Engineer: The binder covers a patch on the phosphocarrier protein HPr made of a largely hydrophobic helix, a neighbouring strand and nearby loops.

The target is: MKIRLNDSTDATEIVSIANRFKNCDIDAQFGRYVIDLKSILGVLSFGLPKDIDINIMGPEIDIEIFNKAIKKWRV

The starting minibinder, 89 residues long, is: SIRQEIEFLFRAAATLHALVEAEDREEREEPISQLRDALVEARGVEDAELRRQVGDHGVSALRNVLREDPGDPDAAELLEAMRRYRAEQ

Structure prediction before any mutation:
């Protein structure tokens, strides 16, 4: 899923959401640079605003809930 | 203080971003110097999660550099220092 984060407010919010999913690995990627979406330092290190690719691995129900929760940033 | 650690967070993020965006060794000199300083400063950060993130993303950013420039001795040396720091957290 590709999303757009505009500023540190978006970063803080999506990191908070990601941290609710204890049974999921959630990666954010721009080009070859990959970070853990649960890390505020990692997300900010992309240099916002940025379009990033989100990859989530985990239980299917958690993936569905997570994808719904971040829908507002989808591009 | 919380304010000082938030300011450190944003400086570290900007440093990591500049490091990843730099196109050659000359452009990397300043971000590498700044990341060395951040590593020293990180040891005094009270937030354990922030200390851990510095290690994790420092390693990731330096690995990104070495993927594009495998022979960069400054990046390689700092990566080893960052790995030692990370292991201590």

Analyst: The binder meets that patch with its first and third helices. All structures and effects here come from computation, not experiment. Each binder mutant is built from and compared with the working design, the best so far.

Engineer: Leu9, in helix 1, rests against the target's Ile40, Leu41 and Leu44. Does tryptophan in place of Leu9 gain or lose affinity?

Analyst: It loses a great deal of predicted affinity. No reliable bound arrangement emerges, perhaps because the indole is too bulky for this spot.

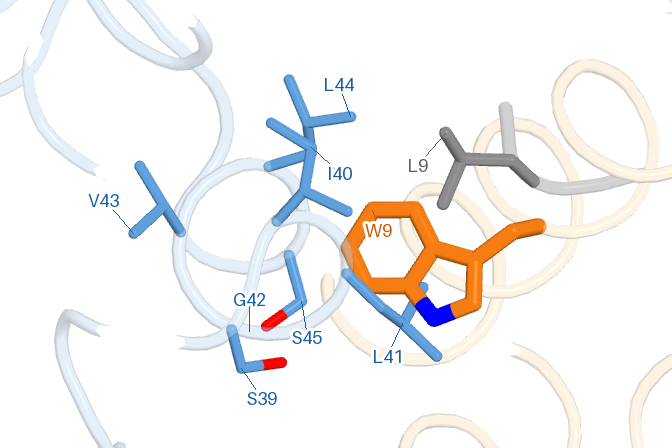
Tryptophan (orange) in place of Leu9 (gray), overlaid on the earlier pose, with target residues Ser39 through Ser45 (blue). The close-ups each come from a single predicted structure, whose polar contacts are dashed; only those that persist from model to model count as bonds in the text.

Engineer: Ala13, a turn along, touches the target's Leu44. Does methionine in place of Ala13 weaken or strengthen the association?

Analyst: It weakens the modelled association sharply, leaving the binder's placement uncertain. There is probably no room for a long side chain.

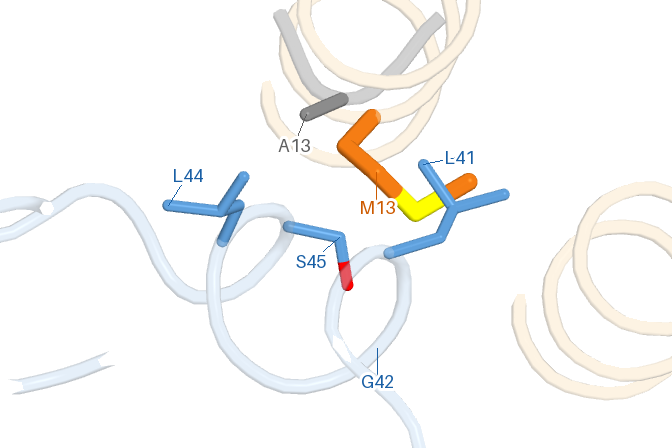
Methionine in place of Ala13, overlaid on the earlier pose, with target Leu41, Leu44 and Ser45.

Engineer: His57, in helix 3, contacts the target's Ile35, Leu41 and Gly42 and hydrogen-bonds to its Ser39. How does tyrosine in place of His57 rank?

Analyst: Far below the working design in predicted binding, with no convincing complex. The larger ring may not fit so near the target's backbone.

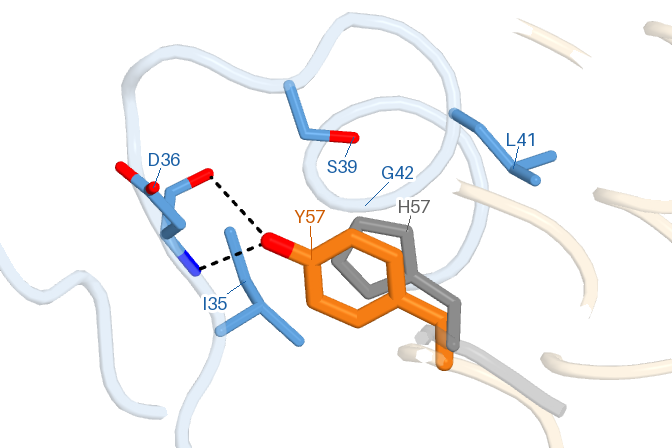
Tyrosine in place of His57, with target Ile35, Ser39, Leu41 and Gly42.

Engineer: Take histidine in place of Gln53 and leucine in place of Ala61. Gln53 hydrogen-bonds to the target's Ser39 and Leu41 backbone, while Ala61 grazes its Tyr33. Improvement or regression?

Analyst: A large predicted regression. Leu61 meets Tyr33, and His53 keeps the Ser39 bond but lacks the backbone one. That loss may matter, though either mutation could be responsible.

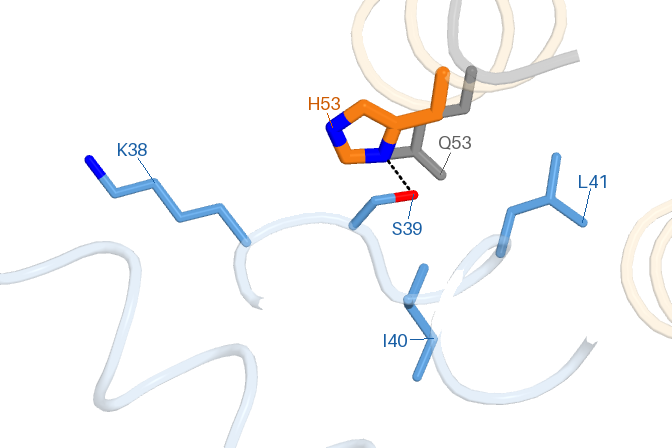
Histidine in place of Gln53, with target Lys38 through Leu41.

Engineer: Arg67, in helix 3, lies near the target's similarly charged Arg32. What does glutamate in place of Arg67 do to binding strength?

Analyst: Computed binding strength increases, and Glu67 joins the working design. It hardly touches Arg32, so relief of repulsion in this setting is a likelier cause than a firm new contact.

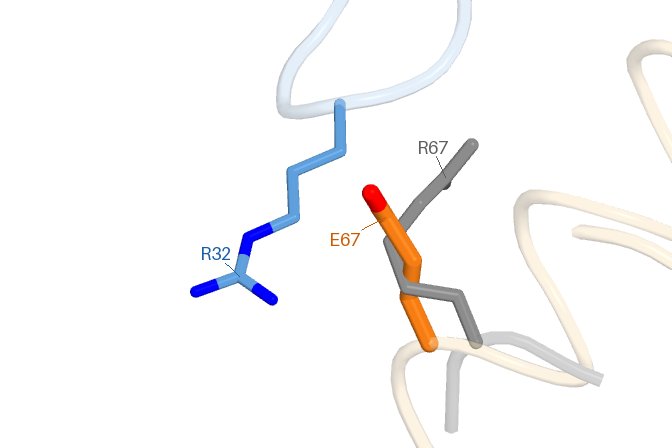
Glutamate in place of Arg67, with target Arg32.

Engineer: Consider alanine in place of Leu9 with glutamine in place of Ser60. Leu9 covers the target's hydrophobic helix, and Ser60 brushes its Tyr33 and Val34. How does this mutant bind?

Analyst: Much more weakly, by prediction, and without a dependable pose. Alanine probably gives up leucine's hydrophobic packing, but Gln60 could also contribute.

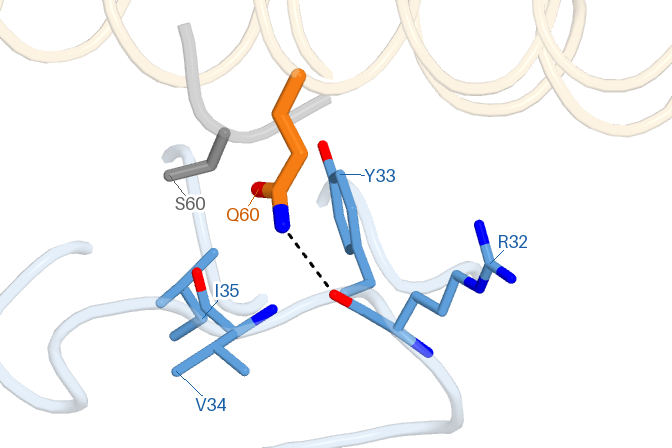
Glutamine in place of Ser60, with target Arg32 through Ile35.

Engineer: Does leucine in place of Ala13, against the target's Leu44, gain or lose affinity?

Analyst: It is expected to lose heavily, and the binder finds no settled position. Leucine suits a greasy surface chemically, so its size is the likely trouble.

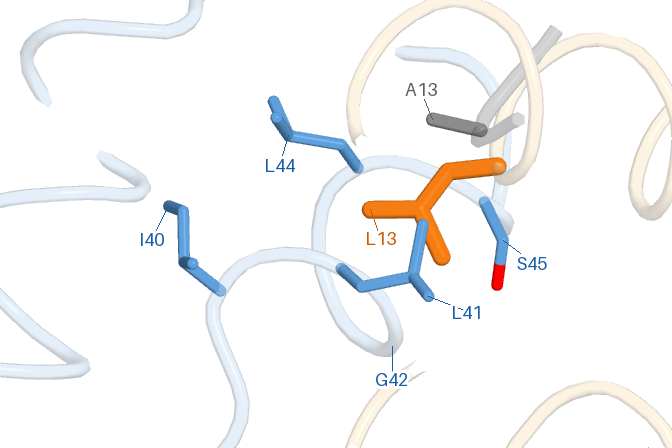
Leucine in place of Ala13, overlaid on the earlier pose, with target Leu41, Leu44 and Ser45.

Engineer: Now take lysine in place of Leu9 and leucine in place of Ala12. Leu9 sits on the target's Ile40, Leu41 and Leu44, while Ala12 just reaches Leu41. Is the association weakened or strengthened?

Analyst: Greatly weakened in the model. Leu12 leans on Leu41, but Lys9 only skims Ile40 and Leu41, and the binder's Leu16 loses Leu41. A new salt bridge from binder Glu21 to target Lys50 doesn't compensate. Charge probably suits this hydrophobic spot poorly, though Leu12 may share the blame.

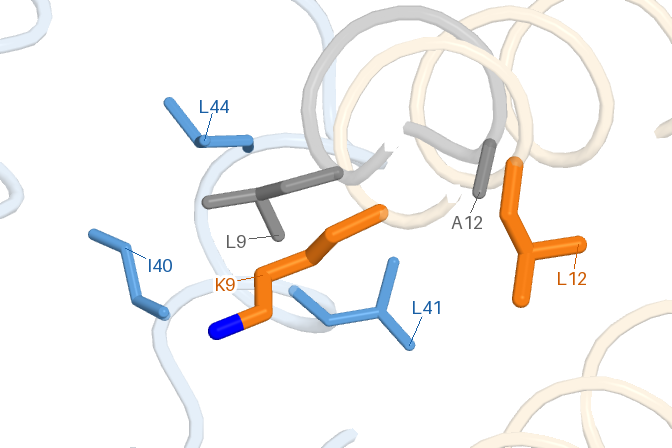
Lysine in place of Leu9 and leucine in place of Ala12, with target Ile40, Leu41 and Leu44.

Engineer: Asn64, in helix 3, lies against the target's Tyr33. Where does valine in place of Asn64 rank?

Analyst: Above the working design in predicted binding, so Val64 is kept. It contacts both Tyr33 and the target's Arg32, and a nonpolar side chain plausibly suits the ring and arginine's hydrocarbon stem. The binder's Glu67 also forms a salt bridge with Arg32, and its Leu50 reaches target Leu41.

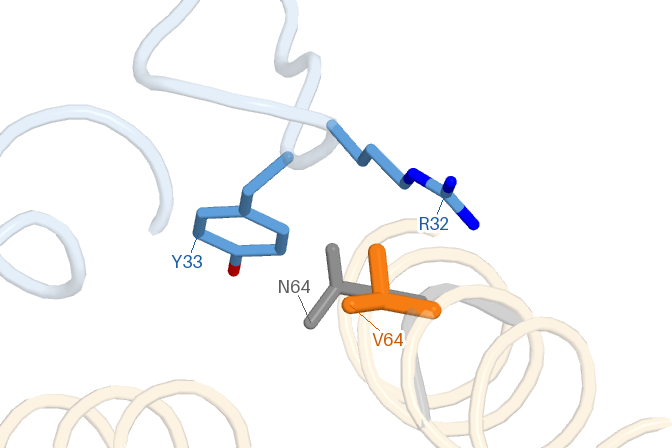
Valine in place of Asn64, with target Arg32 and Tyr33.

Engineer: Is threonine in place of Ala13, beside the target's Leu44, an improvement or a regression?

Analyst: A severe computed regression. Thr13 touches target Leu41, Leu44 and Ser45, but the binder's Leu9 and Phe10 lose Leu44, and its Leu16 loses Leu41. Even a small branch seems to prop the neighbours off the surface.

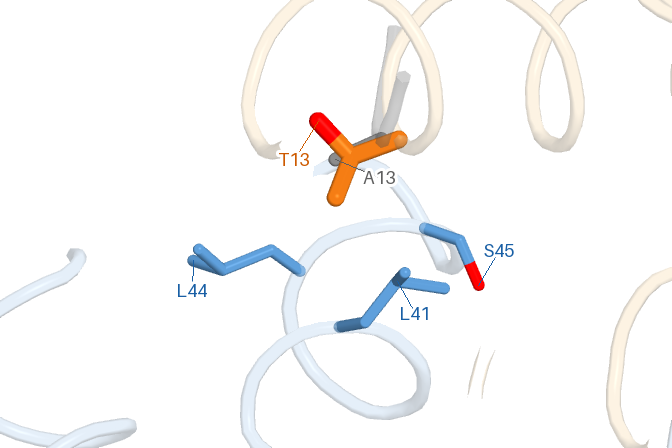
Threonine in place of Ala13, with target Leu41, Leu44 and Ser45.

Engineer: How do serine in place of Glu49 and aspartate in place of His57 affect binding strength? Glu49 has no lasting contact, while His57 touches the target's Ile35, Ser39, Leu41 and Gly42.

Analyst: Predicted binding strength increases, and both carry forward. Asp57 keeps the Ser39 hydrogen bond and adds one to the Gly42 backbone. Binder Ala61 settles on target Tyr33, while binder Leu50 leaves Leu41. A short carboxylate suits backbone amides near a helix's start, which may explain the gain, but neither mutation is isolated.

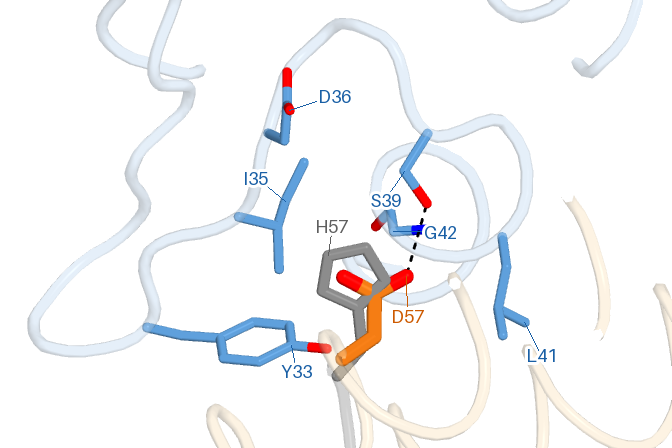
Aspartate in place of His57, with target Ile35, Ser39, Leu41 and Gly42.

Engineer: Ala13 still touches the target's Leu44. With leucine in place of Ala13, how does this newer design bind?

Analyst: Far more weakly, the prediction says, again with no trustworthy pose. The helix 3 mutations apparently open no room here.

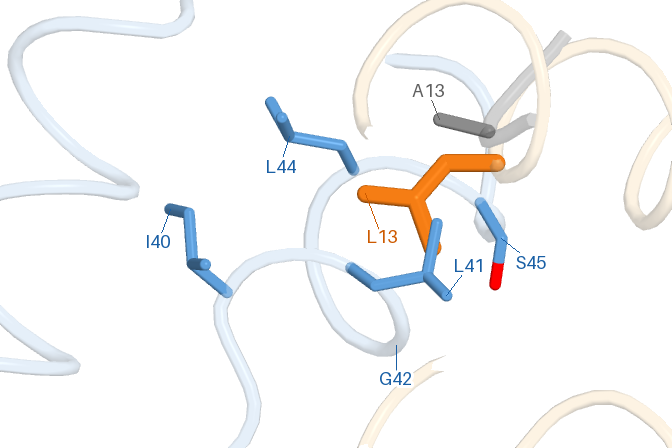
Leucine in place of Ala13, overlaid on the earlier pose, with target Ile40, Leu41 and Leu44.

Engineer: Asp57 bonds to the target's Ser39 and Gly42, and Glu67 now only grazes its Arg32. Does valine in place of Asp57, with arginine in place of Glu67, gain or lose affinity?

Analyst: Neither is predicted, so the working design stands. Valine trades the hydrogen bonds for packing against target Leu41 and Gly42, while binder Gln53 gains bonds to target Ser39 and the Ile40 backbone. Arg67 touches Arg32 despite their like charges. The effects may cancel, or that repulsion may matter little here.

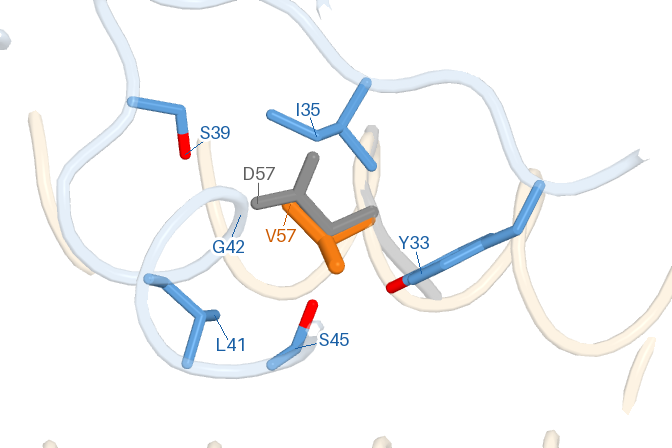
Valine in place of Asp57, with target Ser39, Leu41 and Gly42.

Engineer: Glu68 scarcely reaches the target's Arg32. Does serine in place of Glu68 weaken or strengthen the association?

Analyst: It does neither in the model and isn't kept. Ser68 makes no persistent contact, suggesting a peripheral position.

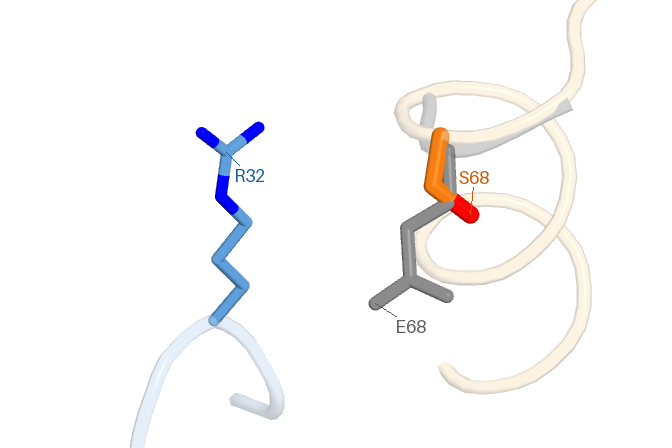
Serine in place of Glu68, with target Arg32.

Engineer: Phe10, in helix 1, rests on the target's Ser8 and Leu44. How does arginine in place of Phe10 rank?

Analyst: Level in predicted binding, so Phe10 stays. Arg10 has no steady partner, while binder His17 gains a hydrogen bond to the target's Ser45 backbone. The ring's contacts appear dispensable.

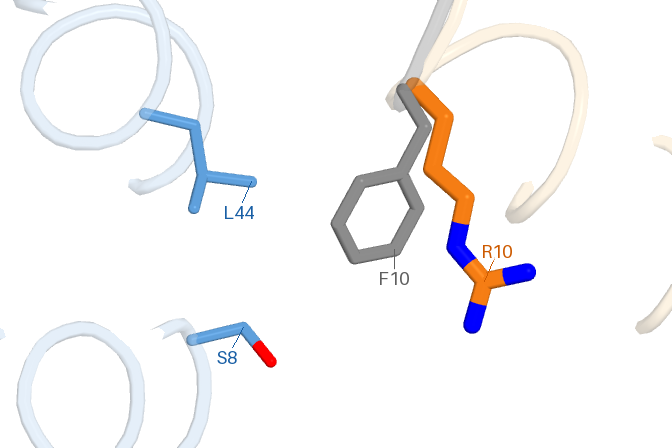
Arginine in place of Phe10, with target Ser8 and Leu44.

Engineer: Take isoleucine in place of Phe10 and asparagine in place of Asp57. Phe10 touches target Ser8 and Leu44, and Asp57 bonds to target Ser39 and Gly42. Improvement or regression?

Analyst: It is computed to perform on par, and neither is adopted. Ile10 has no stable contact. Asn57 keeps the Ser39 bond and touches target Leu41, while binder Gln53 again gains hydrogen bonds. Position 57 seems not to require a charge.

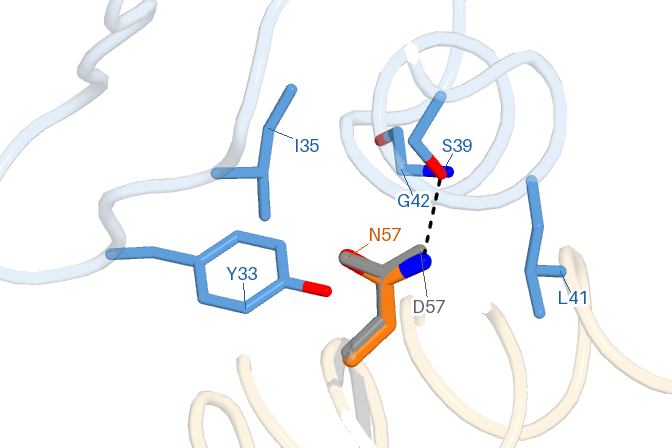
Asparagine in place of Asp57, with target Ser39, Leu41 and Gly42.

Engineer: Val20, in helix 1, contacts the target's Tyr33, and Glu67 brushes its Arg32. What is the impact of leucine in place of Val20 with lysine in place of Glu67?

Analyst: Expected binding strength is about unchanged, so the working design stays. Leu20 still meets Tyr33, as binder Ser60 now does, and Lys67 lies against Arg32. This edge appears tolerant, even of positive charge.

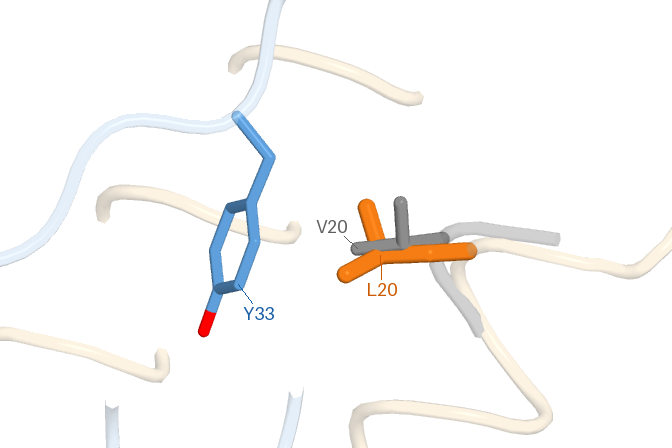
Leucine in place of Val20, with target Tyr33.

Engineer: How does a mutant with leucine in place of Phe10 and arginine in place of Glu68 bind? Phe10 meets target Ser8 and Leu44, while Glu68 skims target Arg32.

Analyst: Much as the working design does, by prediction, and neither is retained. Leu10 only grazes Leu44 and Arg68 holds no contact, consistent with both positions contributing little.

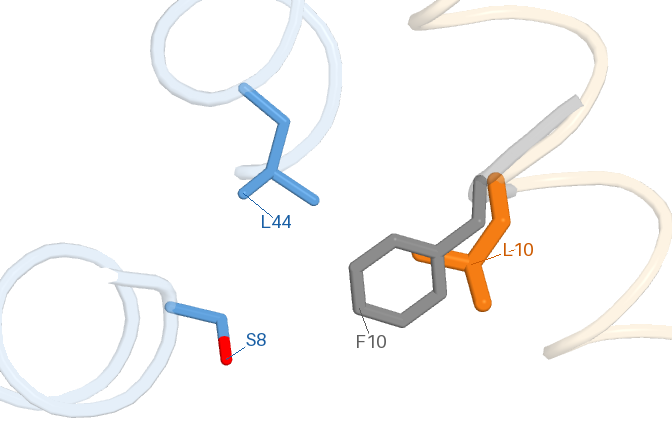
Leucine in place of Phe10, with target Ser8 and Leu44.

Engineer: Leu16, in helix 1, presses on the target's Leu41 and Ser45. Does arginine in place of Leu16 gain or lose affinity?

Analyst: It loses much of its predicted affinity, and no credible complex forms. Burying a long, charged side chain against Leu41 is probably costly.

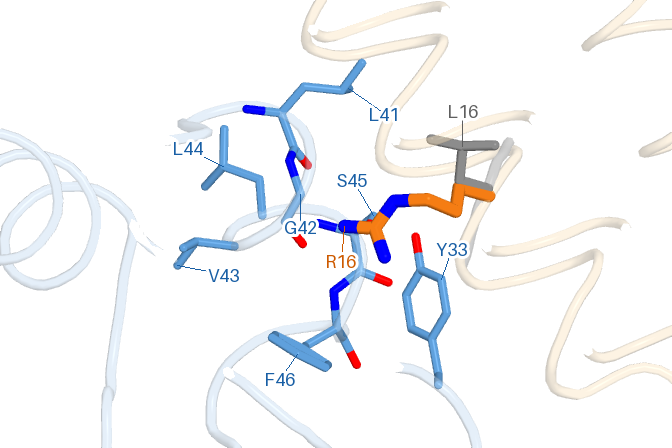
Arginine in place of Leu16, overlaid on the earlier pose, with target Tyr33 and Leu41 through Phe46.

Engineer: Which design comes out best overall?

Analyst: The one with serine in place of Glu49, aspartate in place of His57, valine in place of Asn64 and glutamate in place of Arg67. It is predicted to bind far better than the start, with a confidently modelled interface.

Its sequence is: SIRQEIEFLFRAAATLHALVEAEDREEREEPISQLRDALVEARGVEDASLRRQVGDDGVSALRVVLEEDPGDPDAAELLEAMRRYRAEQ

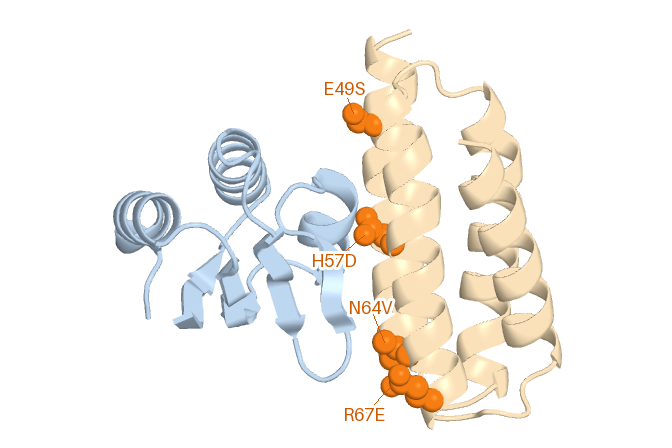
The whole final complex, with the target pale blue, the binder pale orange and side chains that differ from the start as orange spheres.

Engineer: What does this target want from a binder?

Analyst: On binder helix 1, the predictions favor leucines at 9 and 16 around a tiny alanine at 13, together covering the target's Ile40, Leu41, Leu44 and Ser45. Binder His17 bonds to the target's Phe46 backbone, though no mutant tests it.

On helix 3, they favor Gln53 bonding to the target's Leu41 backbone, a compact residue such as aspartate at 57 beside target Ser39 and Gly42, and nonpolar Val64 against target Arg32 and Tyr33. Glutamate at 67 helps as a single mutation, although positive residues there are tolerated in later pairs. Binder positions 10 and 68 are permissive.

The predictions argue against enlarging Ala13, putting tryptophan at 9 or tyrosine at 57, or placing arginine at 16. Judging from paired mutations, shrinking or charging Leu9 is also best avoided.